Q: The target is a carboxypeptidase regulatory-like domain-containing protein from an unclassified Bordetella.

Target sequence: MKKPSGRMAGTVAAMALAVAGFMTTAYAQTDGLPTIYSRGQISYTSGGVGQDEEQAFEREAPNWPLALQFSGVGGEFIADVHVSIIKRDGTKVLEAVSQGPFMLVKLPPGAYTLHVAYKHQEQQKNVNISGHASAAFRWNVQ

Starting antibody Fv, with heavy (HC) and light (LC) chains each numbered sequentially: VH: QVQLVQSGAEVKKPGASVKVSCKASGYDFIVFKFNWVRQAPGQGLEWIGWINALNGRTKYNEKFKGRVTMTRDTSISTAYMELSRLRSDDTAVYYCATRYVFGPGELRYWGQGTLVTVSS VL: DIQMTQSPSSLSASVGDRVTITCKASQNIRNYLAWFQQKPGKAPKALIYSASRLQSGVPSRFSGSGSGTDFTLTISSLQPEDFATYYCQQDYNLSYTFGQGTKLEIK

Predicted structure:
């Protein structure tokens, strides 16, 4: 995960082999959620494959500033959605790939643009986060 | 404004089936989990089950498993509950109630209720 | 299954009284507890979510408290429109279990 300035000045955060651009794993005991990845004030987790994990995401989602769901138009489970979250000033605060139909993101309050892509089909949505926000994205998978 | 509008009252004989509909408007249908809750005359609220509008997955109260089927049709933003092998003690008002899949867990939006009367 | 037990089953009170209704869960449900009000012939109305958070448009005389297994709904100064049946509901395990209800009647 590239970071605070992934391909920023000096290209330090661009997934370069160089020492920058990664999120550290925070080992949190959040029964049922998959690994939570963190850097500074930004965290995310993704999954929801299987009944137990789906239940955990649904239960915990209200405690997260941003909750995302991804599906086909017929309700198909979708993973491997490329997610970029960008502040109003153009700063990319998160770049991640979903590991199932759900993603939870912790980030500071503010206005953001969500860019999501599944198999090169791109969508975007503006969100304003002041406590909890959610968004759903659908694709034609056939 | 989220609105849930249910099908009208039904009178059934023992052994029959009933299918109640719940049409949602005012928001994106697939972000809801649709719960069905019933209330017999003079009694409390009894949870029957839910269907996730996104993926069609269901969970049923064990009391009703084997007699209840929940479905949805995303093209018309409608959830359904079918209860079979009706008995007189199935006489109740049947409510649909929704929560956002990722919102707080309370059932925030309720339909108007559908009275189902089972009598011989 | 998580069982929810309300106390009392019924209660008589006067306008202006402070009223408390309790709900006990058979296991730890953290704060995944909601309170509903229901008047005759009407669908239930959400009052409190997440144990203590007041729903929009609900008067501030309603409050909720508790966590884990023991929860309380309080009406600080009862009004004529508060005579109704009250239910608690848990959603910790995404099976919506209701308490049996508490009927609040005018004295």
């Amino acid at each position: 995960m590239k970071k605070p300035s992934g391909r920023m000045a000096g290209t330090v955060a661009a997934m370069a082999l160089a020492v920058a651009g990664f999120m550290t794993t925070a080992y949190a005991q959040t029964d049922g959620l998959p690994t939570i990845y963190s850097r500074g004030q930004i965290s995310y987790t993704s999954g929801g494959v299987g009944q137990d994990e789906e239940q955990a995401f649904e239960r915990e989602a209200p405690n997260w500033p941003l909750a995302l769901q991804f599906s086909g138009v017929g309700g198909e489970f979708i993973a491997d959605v490329h997610v970029s979250i960008i502040k109003r000033d153009g700063t990319k605060v998160l770049e991640a790939v979903s590991q199932g139909p759900f993603m939870l993101v912790k980030l500071p309050p503010g206005a953001y643009t969500l860019h999501v892509a599944y198999k090169h089909q791109e969508q975007q949505k503006n969100v304003n986060i002041s406590g909890h926000a959610s968004a759903a994205f659908r694709w034609n998978v056939q | 404004q989220v609105q849930l509008v249910q099908s009208g009252a039904e009178v059934k004989k023992p052994g029959a089936s009933v299918k109640v509909s719940c049409k949602a408007s005012g928001y994106d249908f697939i972000v809801f989990k649709f719960n069905w809750v019933r209330q017999a005359p003079g009694q409390g609220l009894e949870w029957i089950g839910w269907i996730n509008a996104l993926n069609g997955r269901t969970k049923y109260n064990e009391k009703f498993k084997g007699r209840v089927t929940m479905t949805r049709d995303t093209s018309i933003s409608t959830a359904y509950m079918e209860l079979s092998r009706l008995r007189s003690d199935d006489t109740a008002v049947y409510y649909c109630a929704t929560r956002y899949v990722f919102g707080p867990g309370e059932l925030r939006y309720w339909g108007q209720g559908t009275l189902v009367t089972v009598s011989s | 299954d998580i069982q929810m037990t309300q106390s009392p089953s019924s209660l008589s009170a006067s306008v202006g009284d402070r009223v408390t209704i309790t709900c006990k869960a058979s296991q730890n449900i953290r704060n995944y507890l909601a309170w509903f009000q229901q008047k005759p012939g009407k669908a239930p109305k959400a009052l409190i979510y997440s144990a203590s958070r007041l729903q929009s448009g609900v008067p501030s005389r309603f409050s909720g408290s508790g966590s884990g297994t023991d929860f309380t709904l309080t009406i600080s100064s009862l009004q004529p429109e508060d005579f109704a049946t009250y239910y608690c509901q848990q959603d910790y395990n995404l099976s919506y279990t209701f308490g049996q209800g508490t009927k609040l009647e005018i004295k």

A: Every structure and effect on binding described here comes from computation, not from measurement.

Q: What happens with LC R30->W, LC Y92->T and LC L94->A?

A: LC R30 pairs with target E60 near the like-charged R59, LC Y92 rests on target R59, and LC L94 on target Q55 and E58. The variant ranks far below the starting design. No reliable pose emerges, though shrinking two CDR-L3 side chains plausibly removes support from the target's helix.

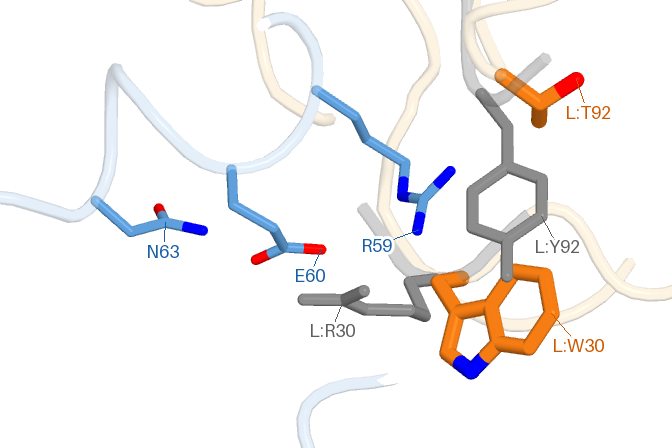
LC R30->W and Y92->T, overlaid on the starting pose near target R59, E60 and N63, with old side chains gray, new ones orange and target residues blue. Only one of the repeated predictions is pictured each time, with dashes for its possible hydrogen bonds; the text goes by what most predictions agree on, which may be fewer bonds.

Q: What about HC F102->L, in CDR-H3?

A: The phenylalanine sits between helix and strand, against target E58, A61, A67, L68, Q69 and F102. The mutation is predicted to stabilize the complex, and this variant becomes the parent for further mutations. Leucine keeps most of those neighbors and a backbone hydrogen bond to target H132, exchanging target L68 for F57. A smaller, more flexible hydrophobe may fit this pocket better.

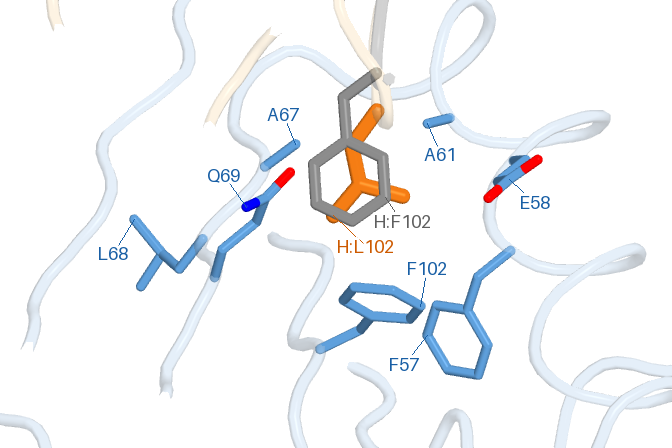
HC F102->L among target F57, E58, A61, A67, L68, Q69 and F102.

Q: And HC Y27->L, HC K33->S and LC Y32->W?

A: HC Y27 grazes target S134, HC K33 forms a salt bridge with target E58, and LC Y32 lies on target R59, hydrogen-bonding to its backbone, E60 and N63. This variant ranks far lower than the parent. Its pose is uncertain, but serine cannot supply lysine's charge, and tryptophan lacks tyrosine's hydroxyl.

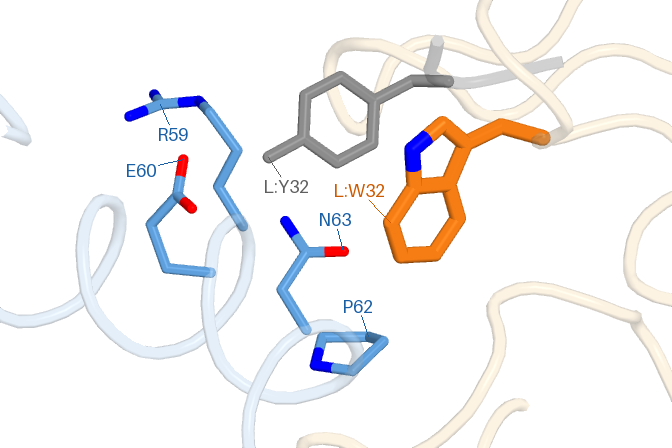
LC Y32->W beside target R59, E60, P62 and N63.

Q: How do HC K33->R, HC L102->F and HC G103->D fare?

A: HC K33 pairs with target E58, HC L102 fills the pocket, and HC G103 skims target A61, P62 and H132. Together the mutations are predicted to destabilize the complex greatly. Arginine keeps the salt bridge, phenylalanine resumes its earlier contacts, and aspartate finds little to touch. LC Y92 leaves target R59, despite some added packing elsewhere. The returning ring and an unpaired charge may both contribute.

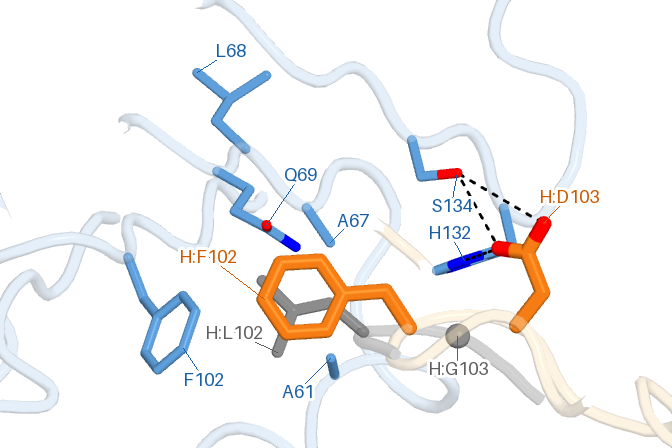
HC L102->F and G103->D near target A61, A67, Q69, F102 and H132.

Q: What comes of HC R57->F, HC L102->Y and HC P104->K?

A: HC R57 makes a salt bridge with target E54, HC L102 occupies the pocket, and HC P104 leans on target H132. The result ranks much lower, and the antibody cannot be placed with confidence. Removing a charge pair and crowding the pocket are possible causes.

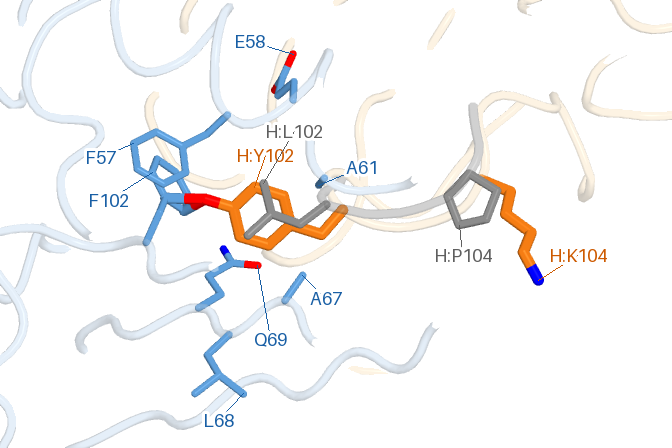
HC L102->Y and P104->K near target F57, E58, A61, A67 and Q69.

Q: And HC N52->K, HC L102->F and LC L94->A?

A: HC N52 lightly touches target E54 and E58, HC L102 holds the pocket, and LC L94 meets target Q55. This combination is predicted to destabilize the complex severely. Lysine bridges both glutamates and alanine still reaches target Q55, but LC Y32 loses hydrogen bonds to target R59 and N63. Phenylalanine, back in its old position, may explain part of the drop.

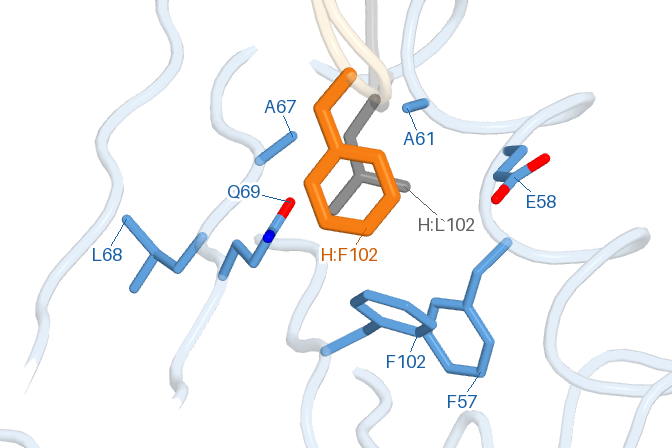
HC L102->F among target F57, E58, A61, A67, L68, Q69 and F102.

Q: What does LC R30->S do alone?

A: In the parent, this CDR-L1 arginine pairs with target D31 and E60 while sitting near target R59. The variant ranks about level. Serine makes no lasting contact, and elsewhere one hydrogen bond is traded for another. Arginine's attraction and repulsion may roughly cancel.

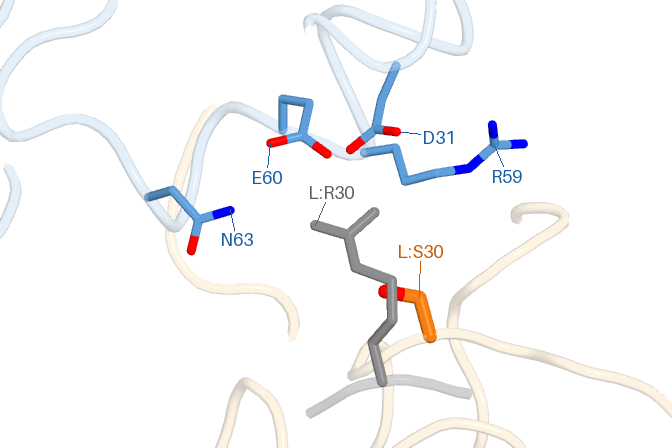
LC R30->S near target D31, R59, E60 and N63.

Q: And LC Y32->H?

A: The tyrosine lies against target R59 and hydrogen-bonds to its backbone, E60 and N63. Predicted stability hardly changes, so the parent stays. Histidine keeps only the packing on target R59, suggesting that this matters more than the hydrogen bonds.

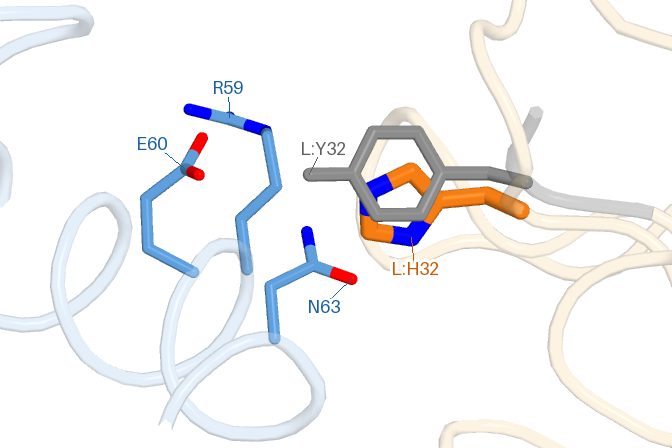
LC Y32->H beside target R59, E60 and N63.

Q: What about HC V101->P, HC G103->Q and LC R53->N?

A: HC V101 rests on target E58 and Q69, HC G103 skims target A61, P62 and H132, and LC R53 grazes target P62. The variant ranks lower. Glutamine gains a hydrogen bond to target S134, but proline scarcely reaches target E58 and asparagine has no steady partner. Lost valine packing or a stiffer CDR-H3 could be responsible.

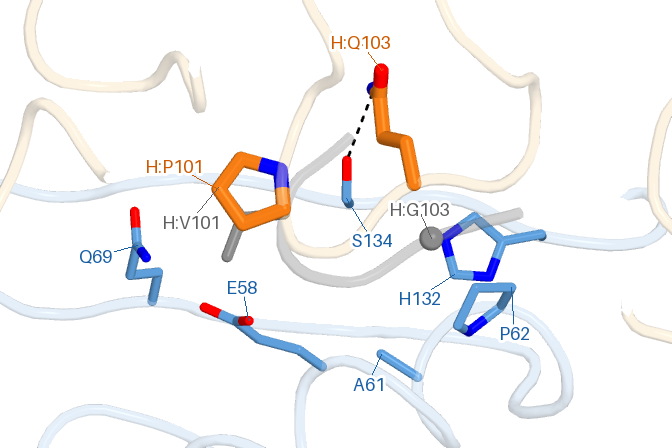
HC G103->Q and V101->P near target E58, A61, P62, Q69, H132 and S134.

Q: How about HC D28->R, HC I30->T and HC G103->N?

A: HC D28 pairs with target R138, HC I30 lies on target A136 and R138, and HC G103 makes only glancing contacts. The ranking is essentially unchanged, and the parent is kept. Asparagine hydrogen-bonds to target H132 and S134, while arginine brings a like charge near target R138, threonine barely reaches it, and HC L102 loses some packing. Gains and losses perhaps balance.

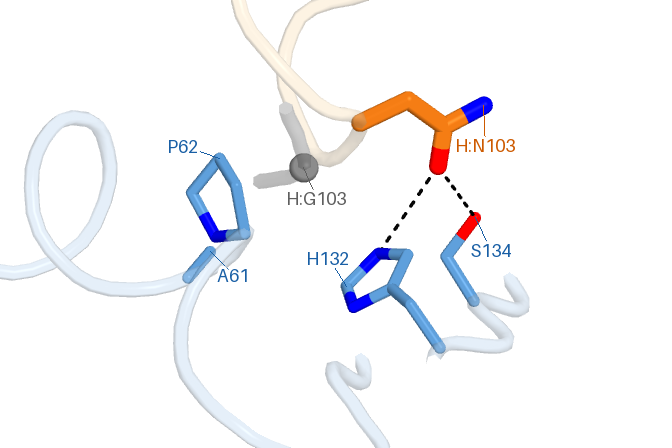
HC G103->N near target A61, P62, H132 and S134.

Q: And HC V31->D, HC Y100->E and LC Y32->H?

A: HC V31 contacts target A136, HC Y100 brushes target S134, and LC Y32 engages target R59, E60 and N63. This variant ranks higher and becomes the parent. Aspartate forms a salt bridge with target R138, glutamate still only brushes target S134, and histidine stays on target R59. LC N31 also gains a hydrogen bond to target N63. The salt bridge is a plausible reason, since histidine alone is neutral, but neither HC mutation is tested separately.

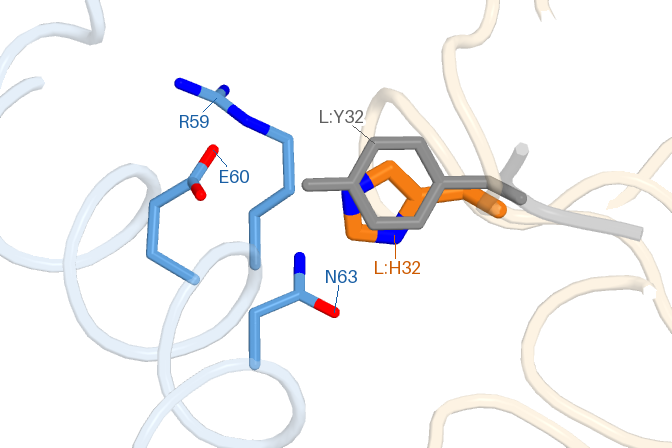
LC Y32->H with target R59, E60 and N63.

Q: What follows from HC N55->H, LC Q55->L and LC Y92->L?

A: HC N55 just reaches target E54, LC Q55 has no regular contact, and LC Y92 rests on target R59. The variant ranks alongside the parent and is not carried forward. Histidine hydrogen-bonds to target E54 and meets F77, LC L55 stays uninvolved, and LC L92 preserves the packing. The added contacts bring no evident benefit.

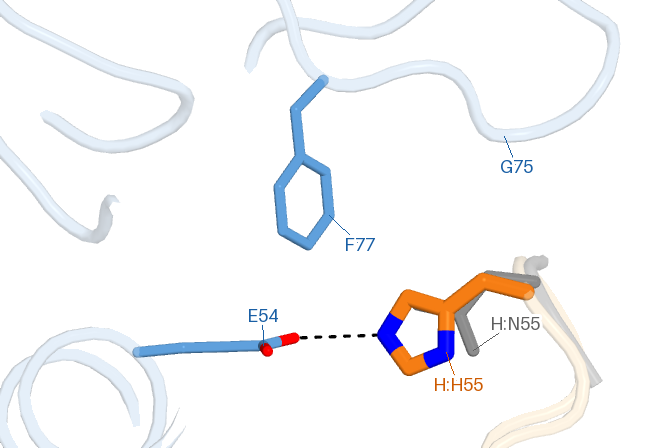
HC N55->H near target E54, G75 and F77.

Q: What about HC L54->H, in CDR-H2?

A: The leucine nestles against target G75 and R138. This single mutation is predicted to destabilize the complex greatly. Histidine keeps both contacts and adds hydrogen bonds to target S71 and the G72 backbone, while HC R99 loses its bond to the target E58 backbone. The contacts do not readily explain so large a drop; burying a polar ring may cost more than its bonds repay.

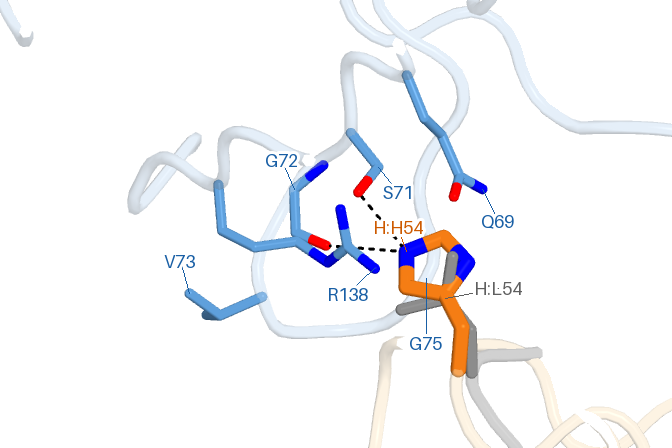
HC L54->H among target Q69, S71, G72, V73, G75 and R138.

Q: And HC R57->K, HC L102->S and LC Y92->V?

A: HC R57 pairs with target E54, HC L102 fills the pocket, and LC Y92 covers target R59. The variant ranks far lower. Lysine retains the salt bridge, but serine keeps only the backbone bond to target H132, and valine loses contact. The missing nonpolar packing at both sites is the likely cause.

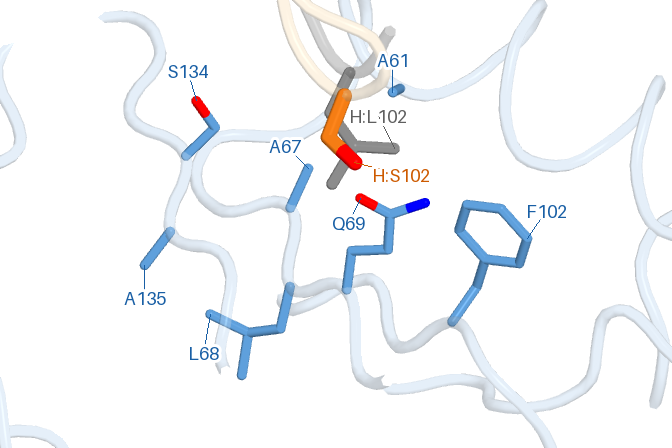
HC L102->S among target A61, A67, L68, Q69, F102 and S134.

Q: What does HC R99->K do?

A: This CDR-H3 arginine hydrogen-bonds to the backbone of target E58. Predicted stability is about the same, and the parent stays. Lysine has no steady contact, so that bond appears dispensable, and its loss probably does not explain the HC L54->H result.

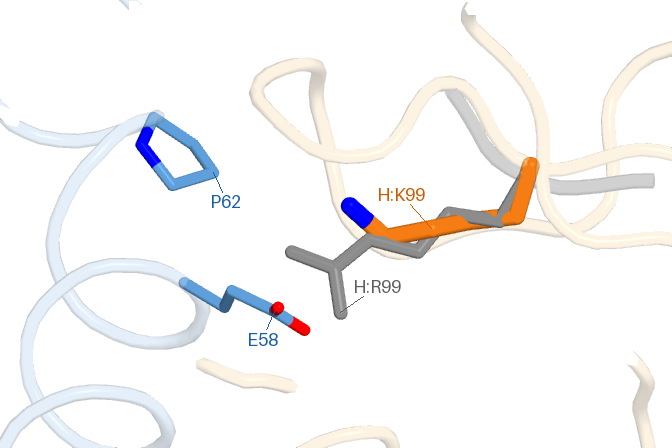
HC R99->K near target E58 and P62.

Q: Which design is best overall?

A: The one carrying HC V31->D, HC Y100->E, HC F102->L and LC Y32->H. It ranks far higher than the start, with moderate confidence in its predicted interface.

Its sequence: VH: QVQLVQSGAEVKKPGASVKVSCKASGYDFIDFKFNWVRQAPGQGLEWIGWINALNGRTKYNEKFKGRVTMTRDTSISTAYMELSRLRSDDTAVYYCATREVLGPGELRYWGQGTLVTVSS VL: DIQMTQSPSSLSASVGDRVTITCKASQNIRNHLAWFQQKPGKAPKALIYSASRLQSGVPSRFSGSGSGTDFTLTISSLQPEDFATYYCQQDYNLSYTFGQGTKLEIK

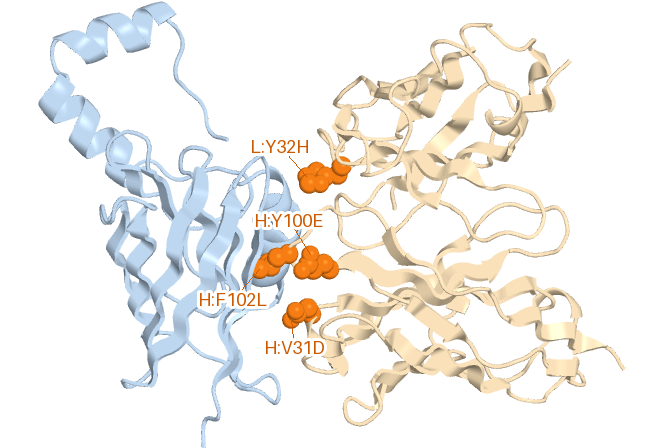
The whole final complex, with the target pale blue, the binder pale orange and side chains that differ from the start as orange spheres.

Q: What does this target want from a binder?

A: The predictions favor leucine at HC 102, in the pocket around target A61, A67 and F102, and leucine over histidine at HC 54, against target G75 and R138. Single mutations support both choices.

With less direct evidence, they favor matched charges: positive residues at HC 33 and HC 57 for target E58 and E54, and aspartate at HC 31 for target R138. They also favor packing along the target's helix, from valine at HC 101, histidine or tyrosine at LC 32, tyrosine or leucine at LC 92, and leucine at LC 94.

They argue against a polar ring at HC 54, aromatic rings or serine at HC 102, and short side chains at LC 92, though several of these appear only in combinations. Extra hydrogen bonds or salt bridges do not by themselves ensure stronger predicted binding.